# Side-chain swaps in a minibinder against a RelE/StbE family toxin

A binder at this site has to cover exposed hydrophobic side chains on a largely helical surface while accommodating the lysines and acidic residues around them. The target is a type II toxin-antitoxin system mRNA interferase toxin of the RelE/StbE family, from Oxalobacteraceae.

Target sequence: MHAIHWKKQAINDLIRIGQHIAKDSPTSAGKMIDLIEGKVTPLATHPNLGRTGRKRGTHELVAHESYIVIYRVLTKKIEILRVKHTAQQWPPATI

Starting minibinder, 83 residues: NKTPEELLAILLAIADMLLKAGKKLMSDKDAREVFDKNVSKFEKVARKVGKKYGKKIEKKLDKAIKELRKVVKEMNEEEAAAQ

Co-folded model of the target and the binder:
Amino acid sequence: MHAIHWKKQAINDLIRIGQHIAKDSPTSAGKMIDLIEGKVTPLATHPNLGRTGRKRGTHELVAHESYIVIYRVLTKKIEILRVKHTAQQWPPATI
Amino acid sequence: NKTPEELLAILLAIADMLLKAGKKLMSDKDAREVFDKNVSKFEKVARKVGKKYGKKIEKKLDKAIKELRKVVKEMNEEEAAAQ
Repeated sequence: MHAIHWKKQAINDLIRIGQHIAKDSPTSAGKMIDLIEGKVTPLATHPNLGRTGRKRGTHELVAHESYIVIYRVLTKKIEILRVKHTAQQWPPATI
Repeated sequence: NKTPEELLAILLAIADMLLKAGKKLMSDKDAREVFDKNVSKFEKVARKVGKKYGKKIEKKLDKAIKELRKVVKEMNEEEAAAQ
């Protein structure tokens, strides 16, 4: 069982997502936060639930059709690195 | 373009989102700094909006600020206890 650790950048990503949603749909912002967090929780027992990530050493979990969670599996913990919109480029394009 | 009532609804939704995220991540060691910074930003905007649009709006936003500060205080207590 792995401990879940949200890195500062991922927490900020989550907050930014909620703020953007609130501008257009105030009642939806908190629901999206709950949904994304709820998708991350199972990684503690199923660290390979997400696919191999585009950046080396990472995994990607599709938390919602609009959002992916980028995370890293370590010996006893899962580090949540970023939460990105699926339309956002991640990482920067490489050949 | 946004009415005072629409701005209030947006700010209260942001406060609710921050409260939910803070409560879920309260024990996470990196959460305190991030939430403290974001609550401070919210407070600055909320106080500006409250001052501009009147006492009833100000009171609702002050209540939201108080709730957010309580979560940040609880995070500080969790971090201190873990030290």

The binder meets the target mainly through helix 1, helix 2 and the loop between them. Each candidate carries one or two swaps and is compared with the parent sequence, meaning the best design up to that point. All structures and binding outcomes here are computed, not measured.

## Glu33Asp

Binder Glu33, in helix 2, forms a salt bridge with target Lys8. Incorporating Glu33Asp is predicted to reduce affinity, so the parent sequence stays.

Asp33 keeps the salt bridge, and binder Ile14 gains a contact with target Ala22. The shorter side chain may pair with the lysine less comfortably, but the contacts do not explain the loss.

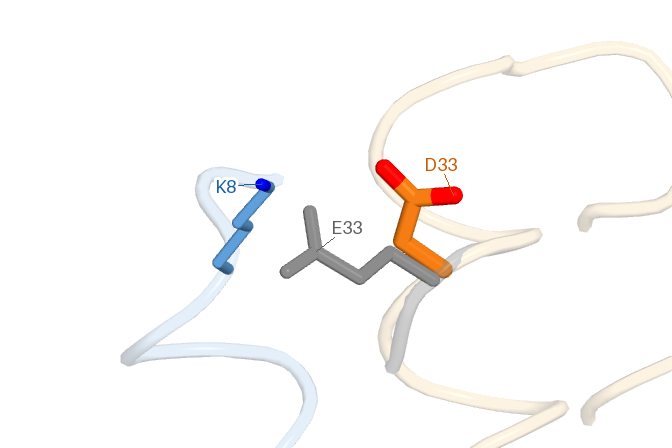
Glu33Asp beside target Lys8, with the old side chain in gray, the new one in orange and the target residue in blue. Only one of the repeated predictions is pictured each time, with dashes for its possible hydrogen bonds; the text follows the consensus of the predictions, so the two can differ.

## Lys2Ala

Binder Lys2, in the N-terminal loop, only grazes target Lys23. Grafting Lys2Ala onto the parent sequence greatly loosens its predicted grip, and the swap is dropped.

The candidate cannot be placed reliably on the target. So faint an original contact does not account for an effect this large.

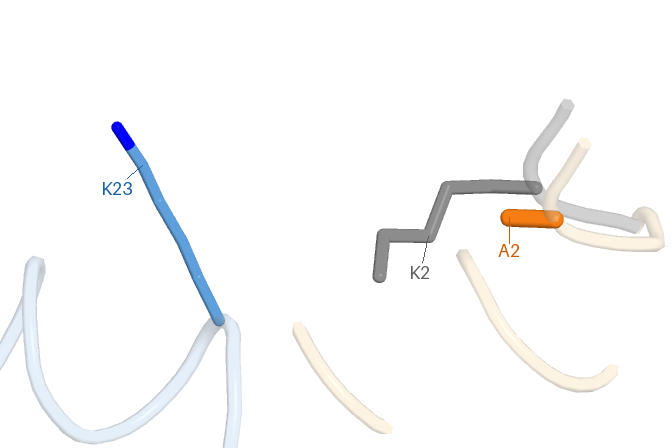
Lys2Ala near target Lys23, with the candidate laid onto the parent's pose.

## Leu18Trp

Binder Leu18, in helix 1, rests against target Ile15. The flag on Leu18Trp is a large predicted affinity loss, and leucine stays.

No dependable model of the complex emerges. A likely reason is that the rigid indole ring needs more room than the space beside target Ile15 offers.

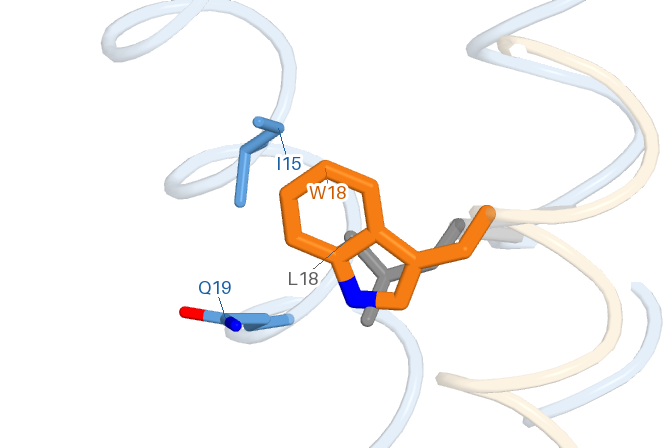
Leu18Trp with target Ile15 and Gln19.

## Ile10Pro/Met17Ser

In binder helix 1, Ile10 touches target Ala22 and Lys23, while Met17 spreads across target Ile15, Gly18, Gln19, Ala29 and Ile33. When Ile10Pro/Met17Ser is applied, binding is expected to weaken sharply. Neither swap is kept.

The binding mode becomes uncertain. Proline tends to break a helix and serine removes hydrophobic surface, so either or both could be responsible.

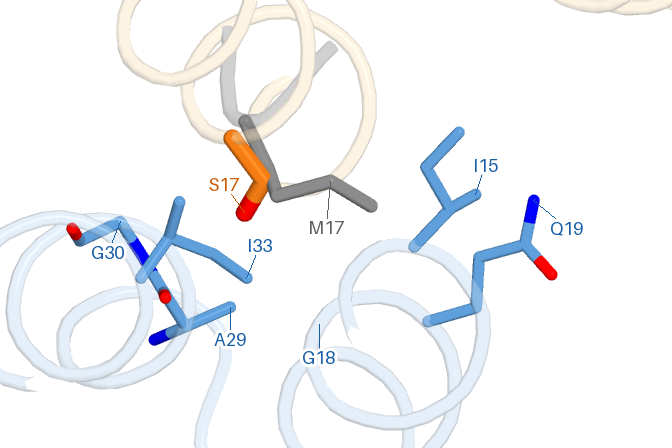
Met17Ser with target Ile15, Gly18, Gln19, Ala29, Gly30 and Ile33.

## Leu25Ala

Binder Leu25, near the end of helix 1, lies against target Trp6 and Ile11. Incorporating Leu25Ala is predicted to boost affinity greatly, and this candidate becomes the parent sequence.

Ala25 touches only target Ile11, and the binder shifts. Its Lys24 now reaches target Trp6 and Leu14, and its Lys20 settles against target Asp34. Binder Lys24 and Glu33 lose their salt bridges to target Asp34 and Lys8 respectively, and binder Val34 leaves target Ile11. The smaller side chain plausibly lets helix 1 seat better, outweighing those losses.

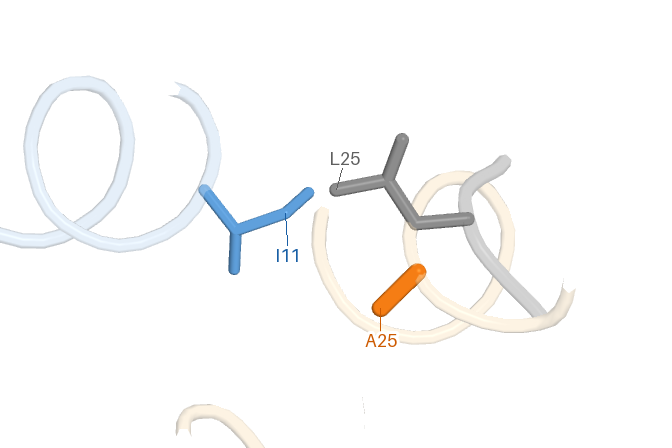
Leu25Ala beside target Ile11, with the old binder laid onto the new pose.

## Ala25Trp/Asp30Arg

Binder Ala25 touches target Ile11, and binder Asp30, in helix 2, lies against target Lys8. Grafting Ala25Trp/Asp30Arg onto the parent sequence loosens its modelled grip severely, so both swaps are discarded.

Trp25 contacts target Trp6, Ile11 and Leu14, and Arg30 hydrogen-bonds to target His5. Helix 2 regains polar contacts, but binder Lys20 loses packing against target Gly30 and Asp34, as does binder Lys24 against target Trp6. Bulk at position 25 may wedge helix 1 away, although the arginine could also be to blame.

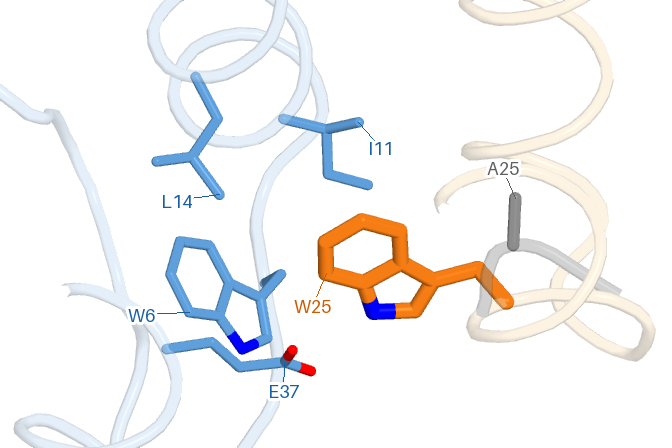
Ala25Trp with target Trp6, Ile11, Leu14 and Glu37, the old binder laid onto the new pose.

## Ala31Gly

Binder Ala31, in helix 2, lightly brushes target Trp6, Lys7, Lys8 and Ile11. Ala31Gly is flagged for a large loss of computed affinity, and alanine is retained.

Gly31 skims only target Lys8, while binder Ser27 gains a hydrogen bond to the backbone of target Trp6. Glycine may destabilize the helix, and the missing methyl group may leave a gap.

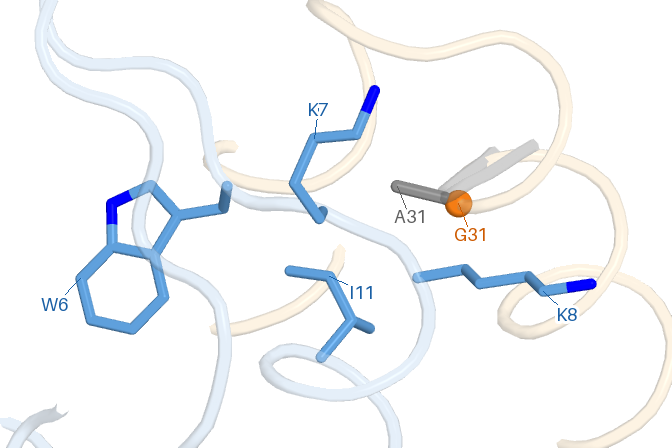
Ala31Gly with target Trp6, Lys7, Lys8 and Ile11.

## Lys20Glu/Asp30Trp

Binder Lys20, in helix 1, runs along target Gly30, Ile33 and Asp34, forming a salt bridge with the last. Binder Asp30 touches target Lys8. When Lys20Glu/Asp30Trp is applied, predicted binding weakens greatly, and the parent sequence stands.

The candidate has no trustworthy docked position. Glutamate would probably repel target Asp34, but that effect cannot be separated from the added bulk of tryptophan.

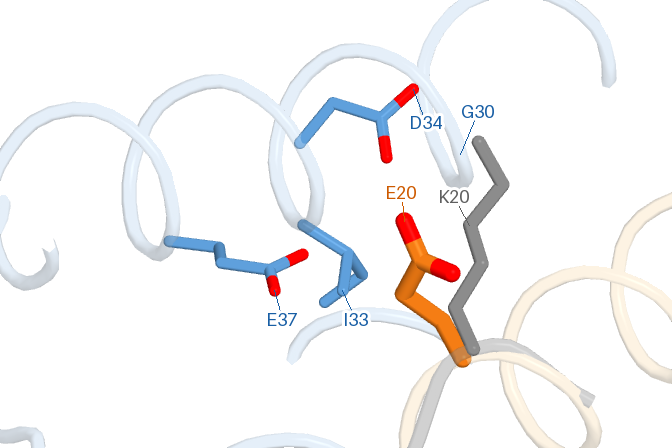
Lys20Glu with target Gly30, Ile33, Asp34 and Glu37, the candidate laid onto the parent's pose.

## Val34Leu

Binder Val34, in helix 2, sits against target Lys8 and Asn12. Incorporating Val34Leu is expected to reduce affinity steeply, so valine stays.

The binder moves, and Leu34 makes no consistent contact with the target. The longer side chain apparently does not fit where valine does.

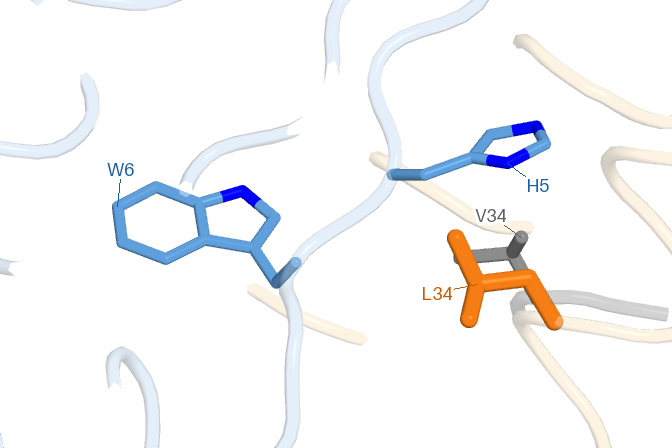
Val34Leu with target His5 and Trp6, the old binder laid onto the new pose.

## Ala21Leu

Binder Ala21, in helix 1, touches target Ile15. Grafting Ala21Leu onto the parent sequence leaves its predicted grip about the same, and the swap is not adopted.

Leu21 reaches target Leu14 and Ile33 as well as Ile15. However, binder Lys20 loses target Gly30 and binder Lys24 loses target Leu14, so the added packing may simply replace what its neighbors supplied.

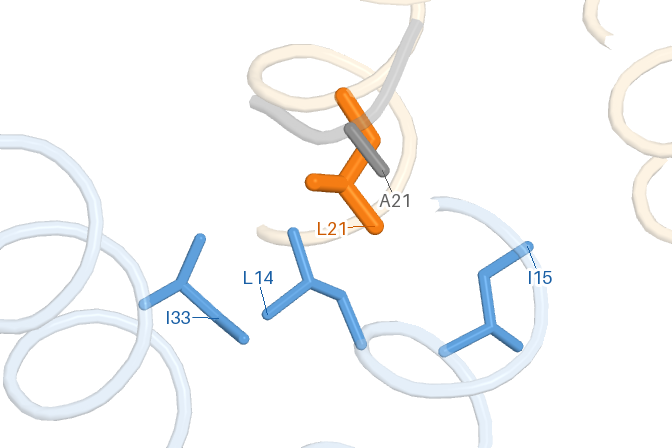
Ala21Leu with target Leu14, Ile15 and Ile33.

## Met17Val

In the parent sequence, Met17 of helix 1 contacts target Ile15, Gly18, Gln19 and Ile33. The flag on Met17Val is a predicted affinity gain, and the candidate takes over as parent.

Val17 nestles against target Gly18, Ala29 and Ile33. A compact hydrophobic group probably suits the surface formed by the small glycine and alanine, and valine has less flexibility to lose on binding than methionine.

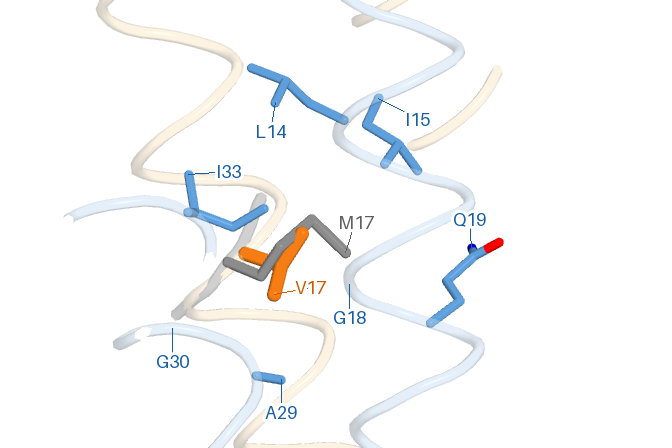
Met17Val with nearby target residues, including Ile15, Gly18, Gln19, Ala29 and Ile33.

## Lys24Leu/Asp36Lys

Binder Lys24, in helix 1, lies along target Trp6, Leu14 and Glu37 and forms a salt bridge with that glutamate. Binder Asp36, in helix 2, has no persistent target contact. When Lys24Leu/Asp36Lys is applied, binding is expected to strengthen, and both swaps enter the parent sequence.

Leu24 touches target Trp6 and Glu37 without the salt bridge, and Lys36 still makes no lasting contact. Leucine may suit the neighboring indole, or the charge reversal at position 36 may help indirectly. Neither swap can be credited alone.

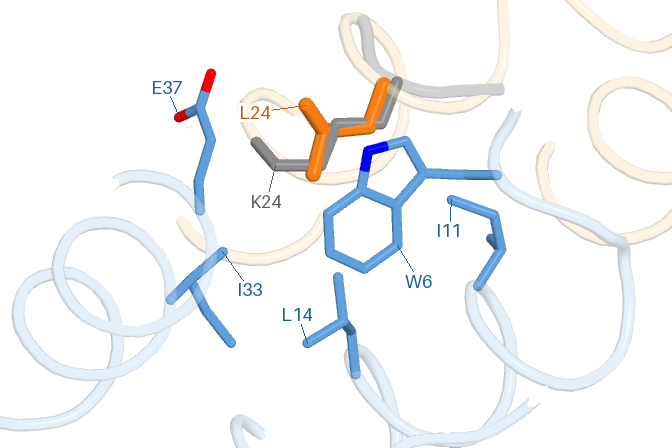
Lys24Leu with target Trp6, Ile11, Leu14, Ile33 and Glu37.

## Leu24Ser

Binder Leu24 rests on target Trp6 and Glu37. Incorporating Leu24Ser is predicted to leave affinity essentially unaltered, so leucine remains.

Ser24 still touches target Trp6 and hydrogen-bonds to target Glu37. That bond may offset the lost hydrophobic surface, which suggests that this position does not require a large nonpolar residue.

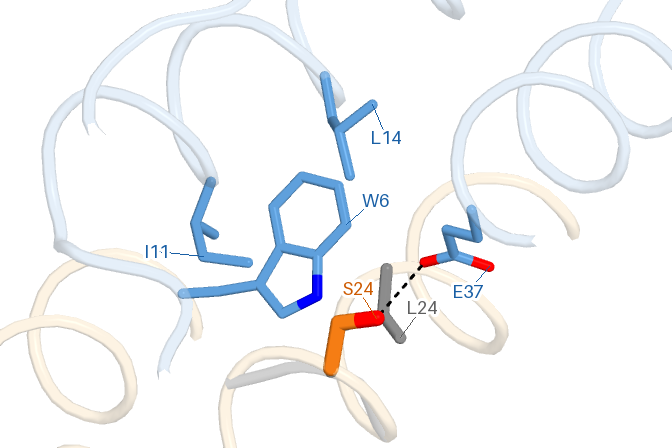
Leu24Ser with target Trp6, Ile11, Leu14 and Glu37.

## Ala21Val/Leu24Lys

Binder Ala21 contacts target Ile15, and binder Leu24, a helical turn away, contacts target Trp6 and Glu37. Grafting Ala21Val/Leu24Lys onto the parent sequence leaves its modelled grip roughly unchanged, and the pair is set aside.

Val21 touches target Ile11, Leu14 and Ile15, and Lys24 restores the salt bridge to target Glu37. Both positions appear tolerant, though opposing effects could be cancelling.

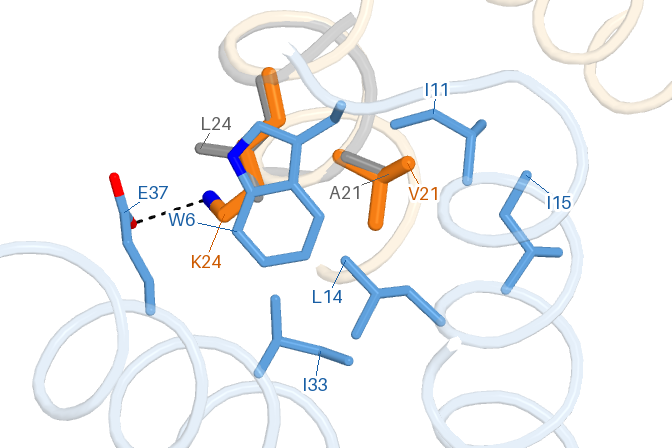
Ala21Val/Leu24Lys with target Trp6, Ile11, Leu14, Ile15, Ile33 and Glu37.

## Ala9Asp/Ile10Val

Early in binder helix 1, Ala9 meets target Pro26 and Ile10 meets target Ala22 and Lys23. Ala9Asp/Ile10Val is flagged as about neutral for predicted affinity and is not carried forward.

Both new residues keep the same partners. This end of the interface may be open enough to solvent to accept a charge and a slightly smaller hydrophobic group.

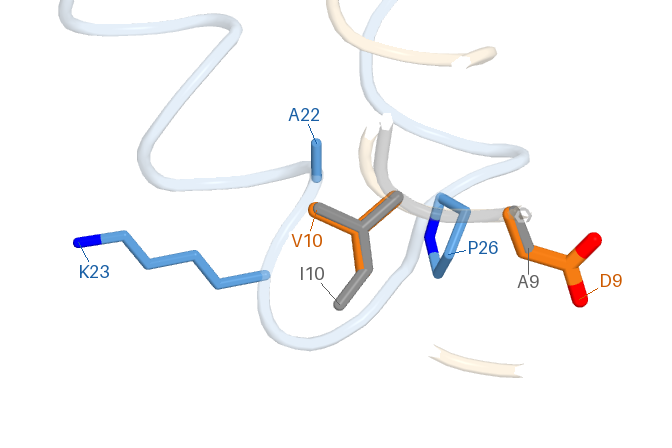
Ala9Asp/Ile10Val with target Ala22, Lys23 and Pro26.

## Asp28Lys

Binder Asp28, in the loop between helices 1 and 2, forms a salt bridge with target Lys7. When Asp28Lys is applied, binding is expected to persist at about the same strength, and the parent sequence is kept.

Lys28 touches target His5 and lies near the like charges of target Lys7 and Lys77. Water probably screens these charges, which would make the reversal inexpensive.

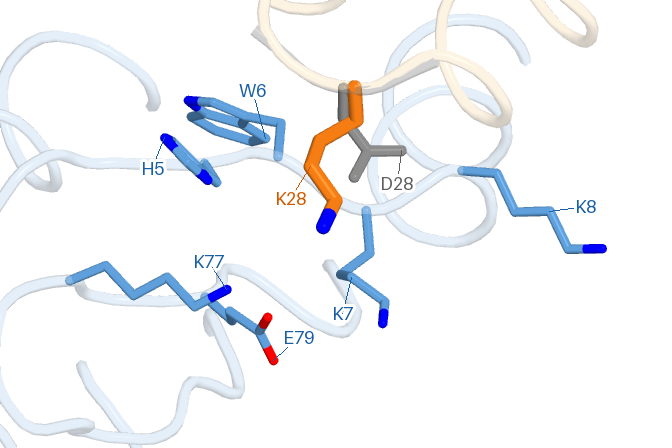
Asp28Lys with target His5, Trp6, Lys7, Lys8, Lys77 and Glu79.

## Ser27Asp

Binder Ser27, in the same loop, leans on target His5. Incorporating Ser27Asp is predicted to make little difference to affinity, so serine stays.

Asp27 keeps that contact and gains no salt bridge, so the added charge seems to find nothing to pair with.

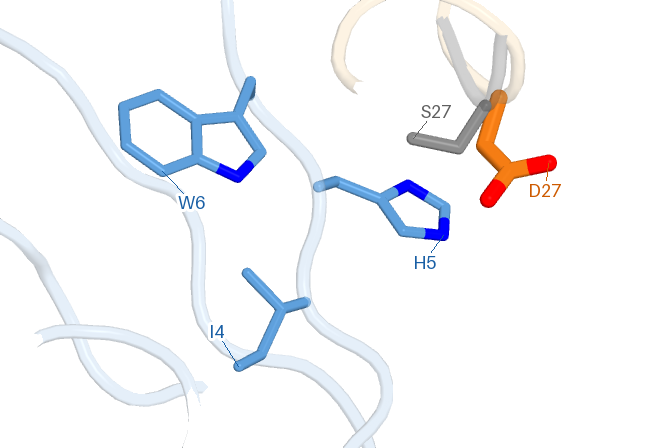
Ser27Asp with target Ile4, His5 and Trp6.

## Leu25Ala/Met17Val/Lys24Leu/Asp36Lys combined

The best design overall carries these four swaps. Its predicted binding is far better than that of the starting sequence, and its interface is modelled with confidence.

Final sequence: NKTPEELLAILLAIADVLLKAGKLAMSDKDAREVFKKNVSKFEKVARKVGKKYGKKIEKKLDKAIKELRKVVKEMNEEEAAAQ

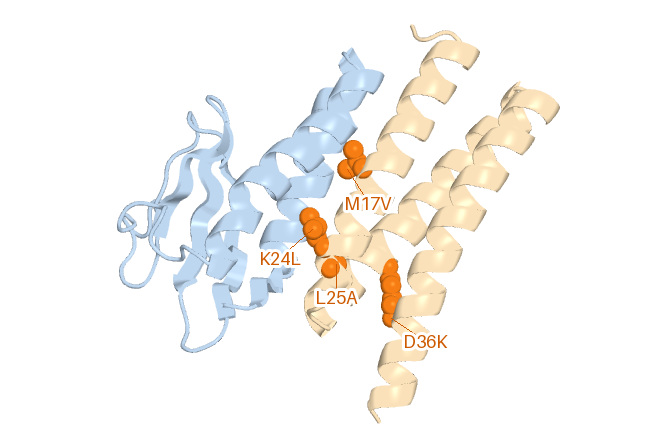
The whole final complex, with the target in pale blue, the binder in pale orange and the side chains that differ from the start as orange spheres.

## What this target wants from a binder

The predictions favor a helix 1 with small to medium hydrophobic side chains facing the target. The clearest preferences are alanine at binder position 25, against target Ile11, and valine at 17, against target Gly18, Ala29 and Ile33. Leucine at binder position 18 suits target Ile15, and helix 2 does better with Ala31 and Val34 near target Lys8 than with the alternatives tried.

Among the binder's charged residues, the predictions favor keeping Glu33 and Lys2, the latter hydrogen-bonding to the backbone of target Lys23 in the final model. Binder Lys20 opposite target Asp34 also looks worth keeping, though it is never swapped alone. Binder positions 9, 10, 21, 24, 27 and 28 accept some variation, and extra packing at 21 brings no clear predicted gain.

The changes to avoid are tryptophan at binder position 18, leucine at 25 or 34, and glycine at 31. Paired swaps also cast suspicion on proline at 10, serine at 17, glutamate at 20, and large residues at 25 and 30. Overall, the predictions favor intact helices seated closely through compact side chains.